The target is a nucleotidyltransferase domain-containing protein from Pseudomonadota.

Target sequence: MDTGLSPQVVEKILTEFRKFPQLETAILYGSRALGTYKAGSDIDLSFLGKDLNQELVWKVSEALDDTLLPYVFDLSLLETIDNPDLKDHITRVGVVFYQREQHGCQPLTTRHEDS

Starting binder sequence: NNSMYEFSADFIREMYDIVYGVSPELAETFLILAESMHKNPERRYEVIRRKMERVDPKLAERFVRMVRRQAQ

Here is the predicted structure of the unmutated complex.
Amino acid sequence: MDTGLSPQVVEKILTEFRKFPQLETAILYGSRALGTYKAGSDIDLSFLGKDLNQELVWKVSEALDDTLLPYVFDLSLLETIDNPDLKDHITRVGVVFYQREQHGCQPLTTRHEDS
Amino acid sequence: NNSMYEFSADFIREMYDIVYGVSPELAETFLILAESMHKNPERRYEVIRRKMERVDPKLAERFVRMVRRQAQ
Repeated sequence: MDTGLSPQVVEKILTEFRKFPQLETAILYGSRALGTYKAGSDIDLSFLGKDLNQELVWKVSEALDDTLLPYVFDLSLLETIDNPDLKDHITRVGVVFYQREQHGCQPLTTRHEDS
Repeated sequence: NNSMYEFSADFIREMYDIVYGVSPELAETFLILAESMHKNPERRYEVIRRKMERVDPKLAERFVRMVRRQAQ
């Protein structure tokens, strides 16, 4: 999908995400997932990770804000979202933006991994 | 109530020139963020302030004072 983010911007974001082993999946939603973004639109991401908590999400937010990337990041922990319609929307129609590589649990014959 | 965090064109122009003297890259980032429409202008303000503080804390202090002044 067209998110309006250059590959260079995406790689800078992913570089920050890789610093946090507890961050397993980031799901993009909102205007950039829908293709209705404007140049200054927020980057809306919801996170998954069995060892991820809100404090770690705040640290990810700080890491991104410490870059010179010209975006406001709206970050949430998916499990803490109380609105069931929003949570369902994110999990069903959100775009997987980042998925951490799993350590060697399967042979390399798998072409597509489930989220 | 959010007029303090909404930036006039004159403020943006003046602030851009100041920031450019410190970091042209930060000035470009500032311009993009400051000209964007946000549902949460206070969050945008804090993001800008934090980026400035990382580059030059004195610039961030000046930004804070100038934002308060332009809101008057």

All structures and binding effects here are model predictions, so experiments might show something different.

## Variant 1

Problem: Is E25D+R50G predicted to improve binding, or is it a liability?

Solution: It's a large predicted liability. Glycine removes the binder's Arg50 salt bridge to target Asp66 and its contacts with Glu62 and Asp65, while the shorter Asp25 hardly reaches target Leu68. Binder Arg43 also loses its bonds to target Ser61 and Asp65. Weaker pairing with this acidic helix is a plausible cause, and the starting design remains the incumbent.

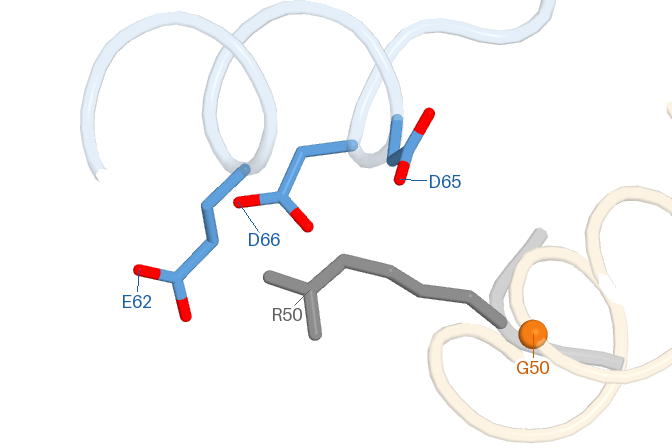
R50G beside target Glu62, Asp65 and Asp66, with the old side chain gray, the new residue orange and the target's residues blue. Only one of the repeated predictions is pictured each time, with dashes for its possible hydrogen bonds; the description keeps to bonds found in a majority of the models.

## Variant 2

Problem: In your opinion, does I32A+L33F push predicted affinity up or down?

Solution: Down. In the binder's second helix, Phe33 adds contact with target Val72, but Ala32 gives up most of the packing against target Pro70. Binder Arg44 takes over from His38 at target Asp42 and Val72. The new contacts apparently do not repay the losses.

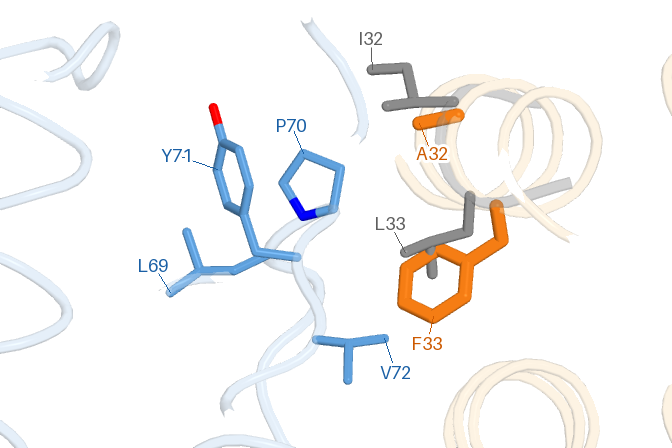
I32A+L33F with target Leu69, Pro70, Tyr71 and Val72.

## Variant 3

Problem: Does L26F+H38W render the binder less effective in the model?

Solution: Yes, far less effective. The binder's loop residue His38 hydrogen-bonds to target Asp42 and rests on Val72, whereas tryptophan finds no lasting contact, perhaps because it is too bulky. Binder Phe26 and Val55 now lie against target Leu68, but Glu25 loses its place there.

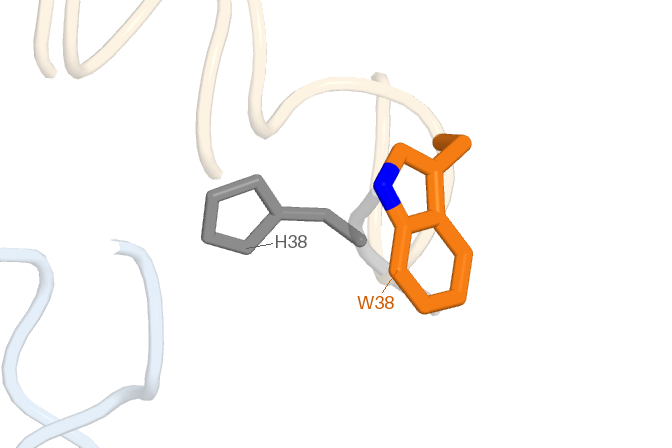
H38W, with the old binder laid onto the new pose and no target residue near enough to draw.

## Variant 4

Problem: Is T29L+V55I expected to bind worse than the incumbent?

Solution: Yes, much worse. Both new side chains contact target Leu68, and binder Lys39 gains a salt bridge to target Asp44. However, leucine cannot reproduce the hydrogen bond from binder Thr29 to the Leu68 backbone. That loss or crowding by two larger side chains may be responsible.

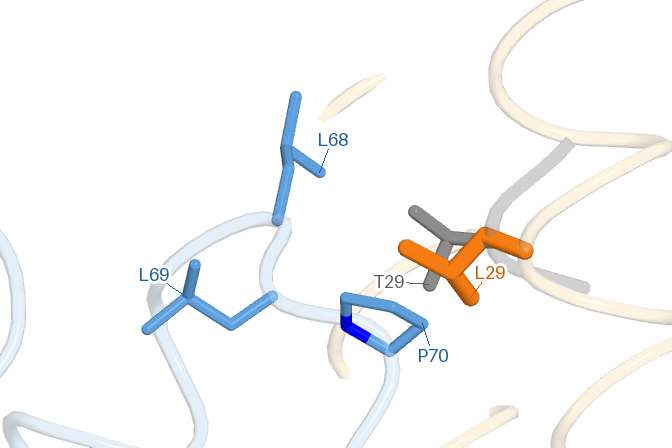
T29L with target Leu68, Leu69 and Pro70.

## Variant 5

Problem: Rate E25F+R54H for predicted binding: helps, hurts, or neutral?

Solution: Hurts, considerably. Although hydrophobic, binder Phe25 only grazes target Leu68, which glutamate lies against. Binder His54 keeps contact with target Asp66, but a mostly uncharged histidine may complement that acid less well than arginine does.

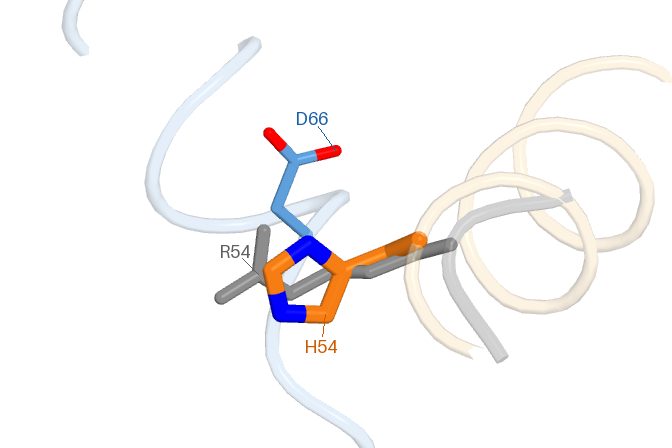
R54H beside target Asp66.

## Variant 6

Problem: Which direction does computed binding move with H38S+R54K?

Solution: Upward, and this variant becomes the incumbent. Binder Ser38 keeps the hydrogen bond to target Asp42 with a smaller side chain, and Lys54 still meets target Asp66. Contact with target Val72 passes from binder position 38 to Arg44, and binder Lys39 gains a salt bridge to target Asp44. Binder Arg43 loses its bond to the target's Phe73 backbone. A better-seated loop could explain the gain, though neither change is tested alone.

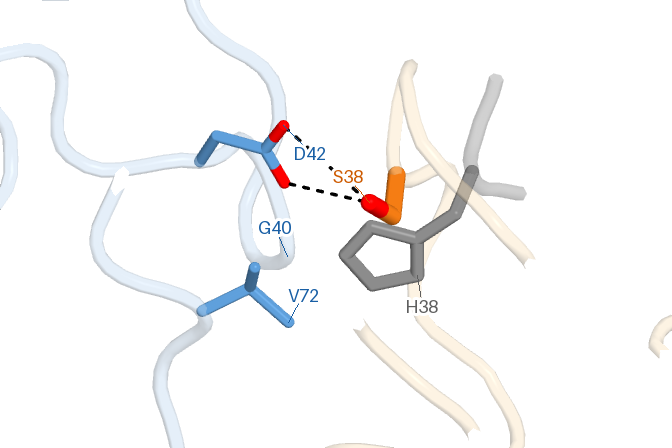
H38S with target Gly40, Asp42 and Val72.

## Variant 7

Problem: Does L33N+R50K improve modelled binding, or is it a liability?

Solution: It's a severe liability, and the model cannot place the binder reliably. In the incumbent, Leu33 covers target Pro70 and Tyr71, and Arg50 pairs with target Asp66. Polar asparagine probably suits those rings poorly, while lysine keeps arginine's charge but lacks its broad hydrogen-bonding tip.

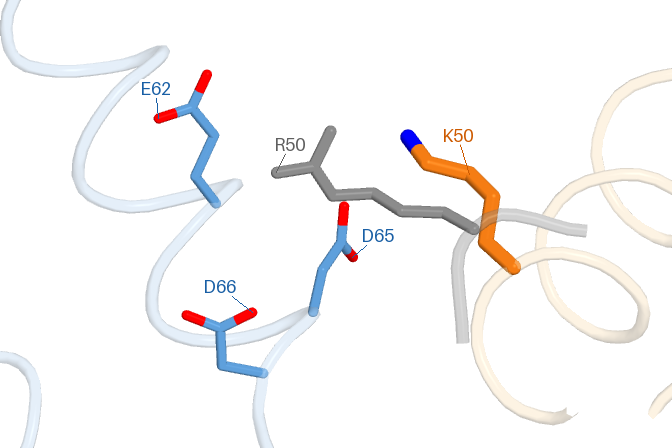
R50K with target Glu62, Asp65 and Asp66.

## Variant 8

Problem: Would you say L26I+N40D pushes predicted affinity up or down?

Solution: Down, a long way. Binder residue 26 only brushes target Leu68 before and after, and residue 40 loses a marginal contact with target Asp42. Binder Lys39 even gains a salt bridge to target Asp74. These contacts do not explain the drop, although a new negative charge near target Asp42 may be unfavorable.

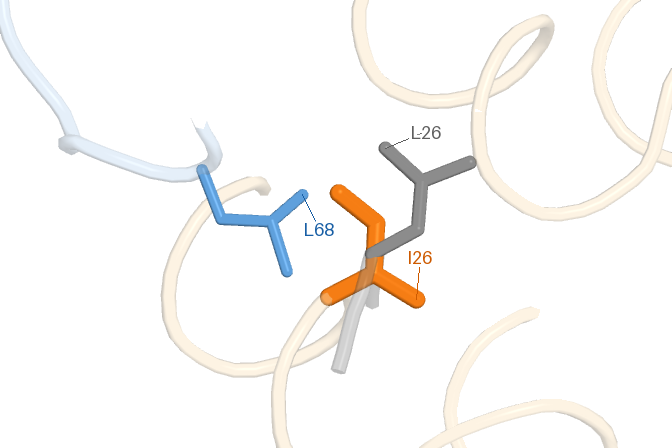
L26I beside target Leu68.

## Variant 9

Problem: Is L33F+K54Q expected to render the binder less effective?

Solution: Yes, much less effective, with no dependable bound structure to inspect. Phenylalanine enlarges the binder side chain facing target Pro70 and Tyr71, and glutamine removes a positive charge beside target Asp66. L33F also appears in Variant 2, which casts suspicion on the ring without isolating it.

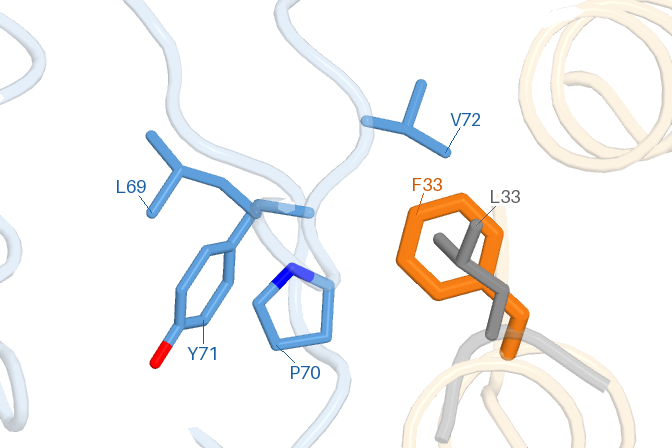
L33F with target Leu69, Pro70, Tyr71 and Val72.

## Variant 10

Problem: Is K39R+K54E worse than the incumbent in predicted binding?

Solution: Yes, far worse. Binder Arg39 forms salt bridges with target Asp44 and Asp74, but the backbone hydrogen bond between position 39 and target Asp42 disappears. Binder Glu54 puts a negative charge close to target Asp66, and that repulsion plausibly outweighs the added bridge.

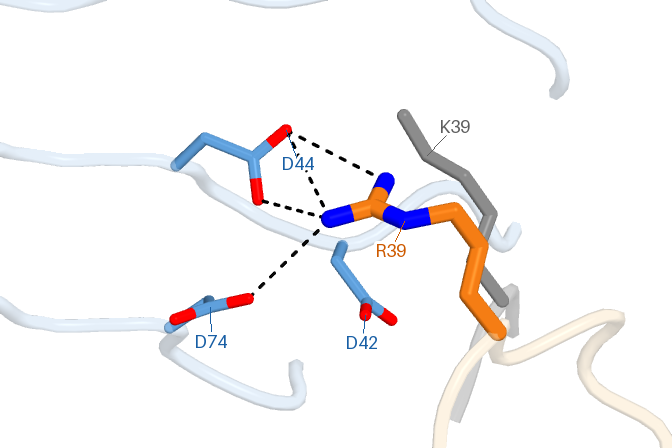
K39R with target Asp42, Asp44 and Asp74.

## Variant 11

Problem: Rate the modelled effect of E25F+R43N: helps, hurts, or neutral?

Solution: Hurts badly, leaving the binder's placement uncertain. The incumbent's Arg43, in its third helix, hydrogen-bonds to target Ser61, pairs with Asp65 and leans on Val72. Asparagine is neutral and probably too short to do all this. E25F, facing target Leu68, may share the blame.

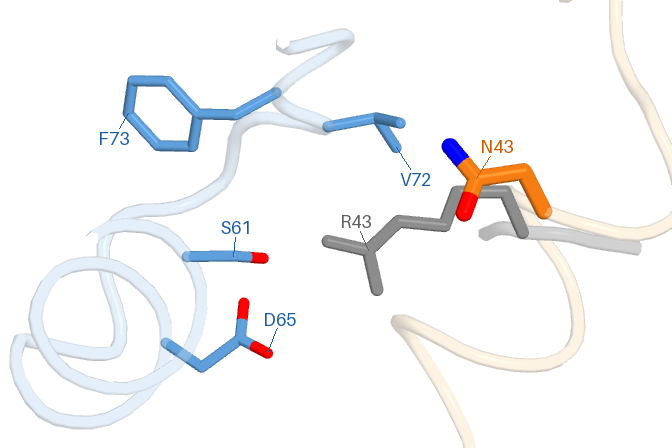
R43N with target Ser61, Asp65, Val72 and Phe73.

## Variant 12

Problem: Which way does predicted binding move with M37N+K54N?

Solution: Upward, so both changes carry forward. Binder Asn54 donates a hydrogen bond to target Asp66, where lysine only rests against it. In the binder's loop, Asn37 loses methionine's faint contact with target Gly40. The new bond is a tempting explanation, but a more polar loop could also contribute.

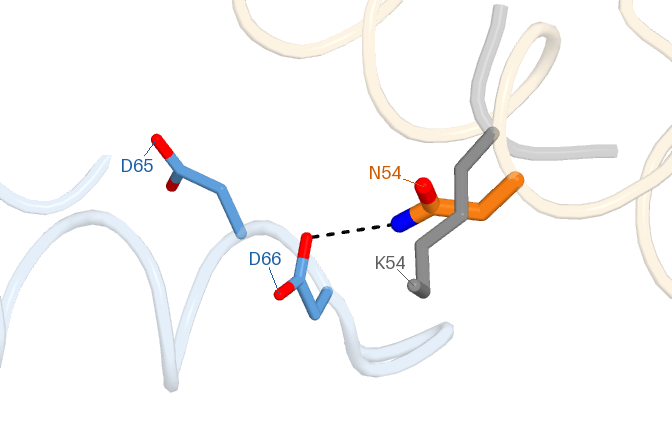
K54N with target Asp65 and Asp66.

## Variant 13

Problem: Does T29V+M52L improve computed binding, or is it a liability?

Solution: It improves computed binding and becomes the incumbent. Binder Val29 gives up threonine's hydrogen bond to the target's Leu68 backbone and nestles against Leu68 and Pro70. Variant 4 loses the same bond with leucine, so size may be what matters: valine is nonpolar yet shaped like threonine. Binder residue 52 has no persistent target contact in either form, though it could act through the fold.

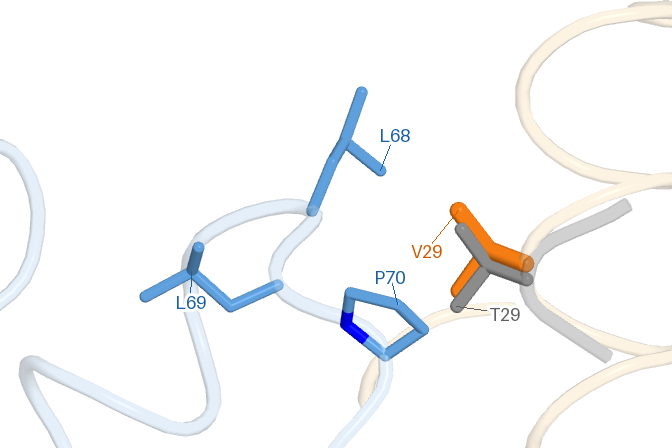
T29V with target Leu68, Leu69 and Pro70.

## Variant 14

Problem: What is your view: does E25W+R43V push expected affinity up or down?

Solution: Sharply down, and no trustworthy binding arrangement emerges. Valine cannot make binder Arg43's polar bonds to target Ser61 and Asp65, and tryptophan adds considerable bulk beside target Leu68. As in Variant 11, losing the arginine coincides with gaining a ring at binder position 25, so the effects cannot be separated.

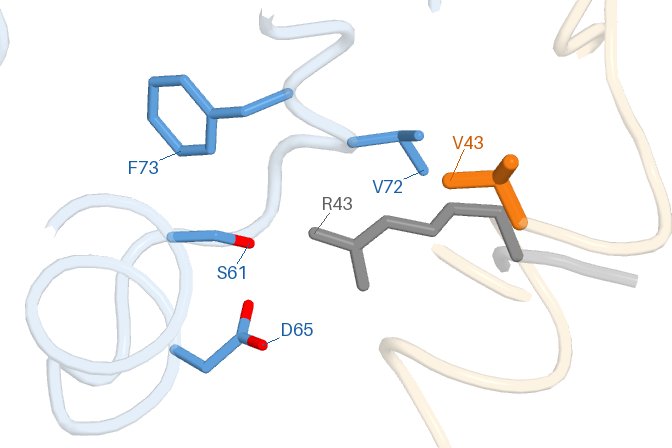
R43V with target Ser61, Asp65, Val72 and Phe73.

## Variant 15

Problem: Is V47H+R50Y predicted to make the binder less effective?

Solution: Yes, far less effective, and where it would sit is unclear. Tyrosine cannot supply binder Arg50's salt bridge to target Asp66. Binder Val47 only skims target Asp65 and Tyr71 in the incumbent, but a larger histidine there might crowd the interface.

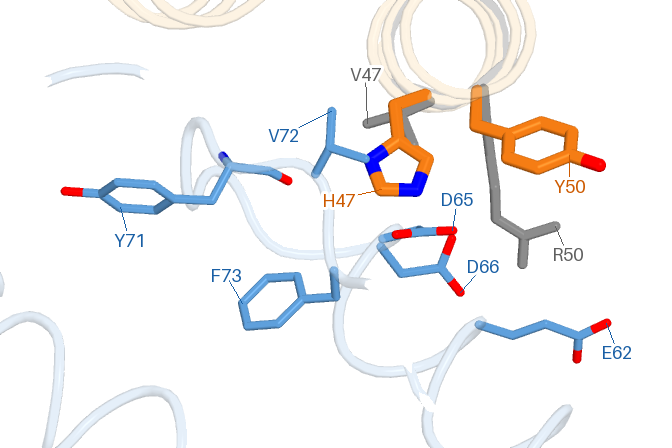
V47H+R50Y laid onto the earlier design's pose, with target Glu62, Asp65, Asp66, Tyr71, Val72 and Phe73.

## Variant 16

Problem: Is R44K+N54K modelled as worse at binding than the incumbent?

Solution: No, they're comparable, and the incumbent stays. Binder Lys44 meets target Val72 as arginine does, while Lys54 trades the hydrogen bond to target Asp66 for simple contact. Unless the changes offset each other, that bond matters less than Variant 12 might suggest.

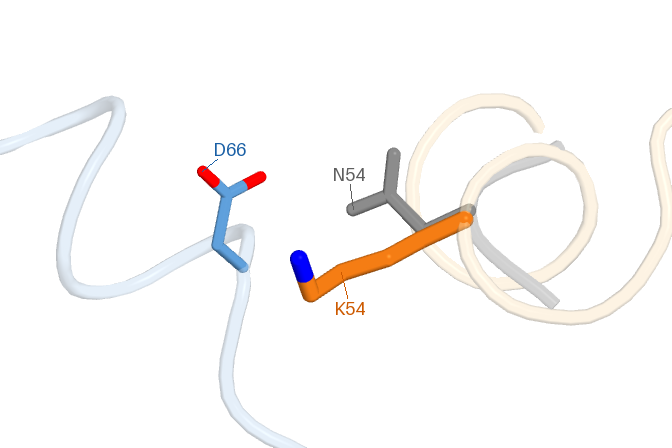
N54K beside target Asp66.

## What this target wants

The best design is Variant 13, which carries T29V+M37N+H38S+M52L+R54N relative to the start. It is predicted to bind far better than the starting binder, and its interface is modelled with confidence.

Final binder sequence: NNSMYEFSADFIREMYDIVYGVSPELAEVFLILAESNSKNPERRYEVIRRKLENVDPKLAERFVRMVRRQAQ

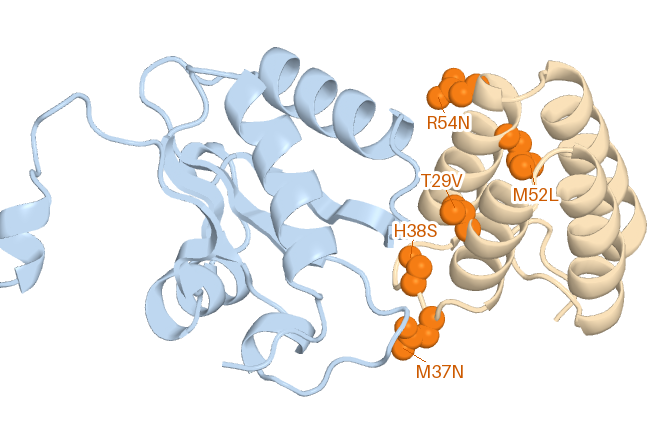
The final complex, with the target pale blue, the binder pale orange and side chains that differ from the start as orange spheres.

Along the target's Leu68, Pro70 and Tyr71, the predictions favor aliphatic side chains of modest size: binder Val29, Ile32 and Leu33, with Glu25 alongside. Near target Asp42 and Asp44, they favor a small hydrogen-bond donor and a positive charge, supplied by binder Ser38 and Lys39.

Facing the target's acidic helix, they favor keeping binder Arg43 and Arg50, which pair with target Asp65 and Asp66 respectively. Binder Lys51, never varied, hydrogen-bonds to the target backbone at Asp65, Thr67 and Leu69. Asparagine or lysine appears acceptable at binder position 54, as does arginine or lysine at 44.

The predictions disfavor variants with acids at binder positions 40 or 54, large aromatic rings at 25, 26, 33 or 38, or replacements for Arg43 or Arg50. Because every variant pairs two changes, these single-position preferences remain inferences.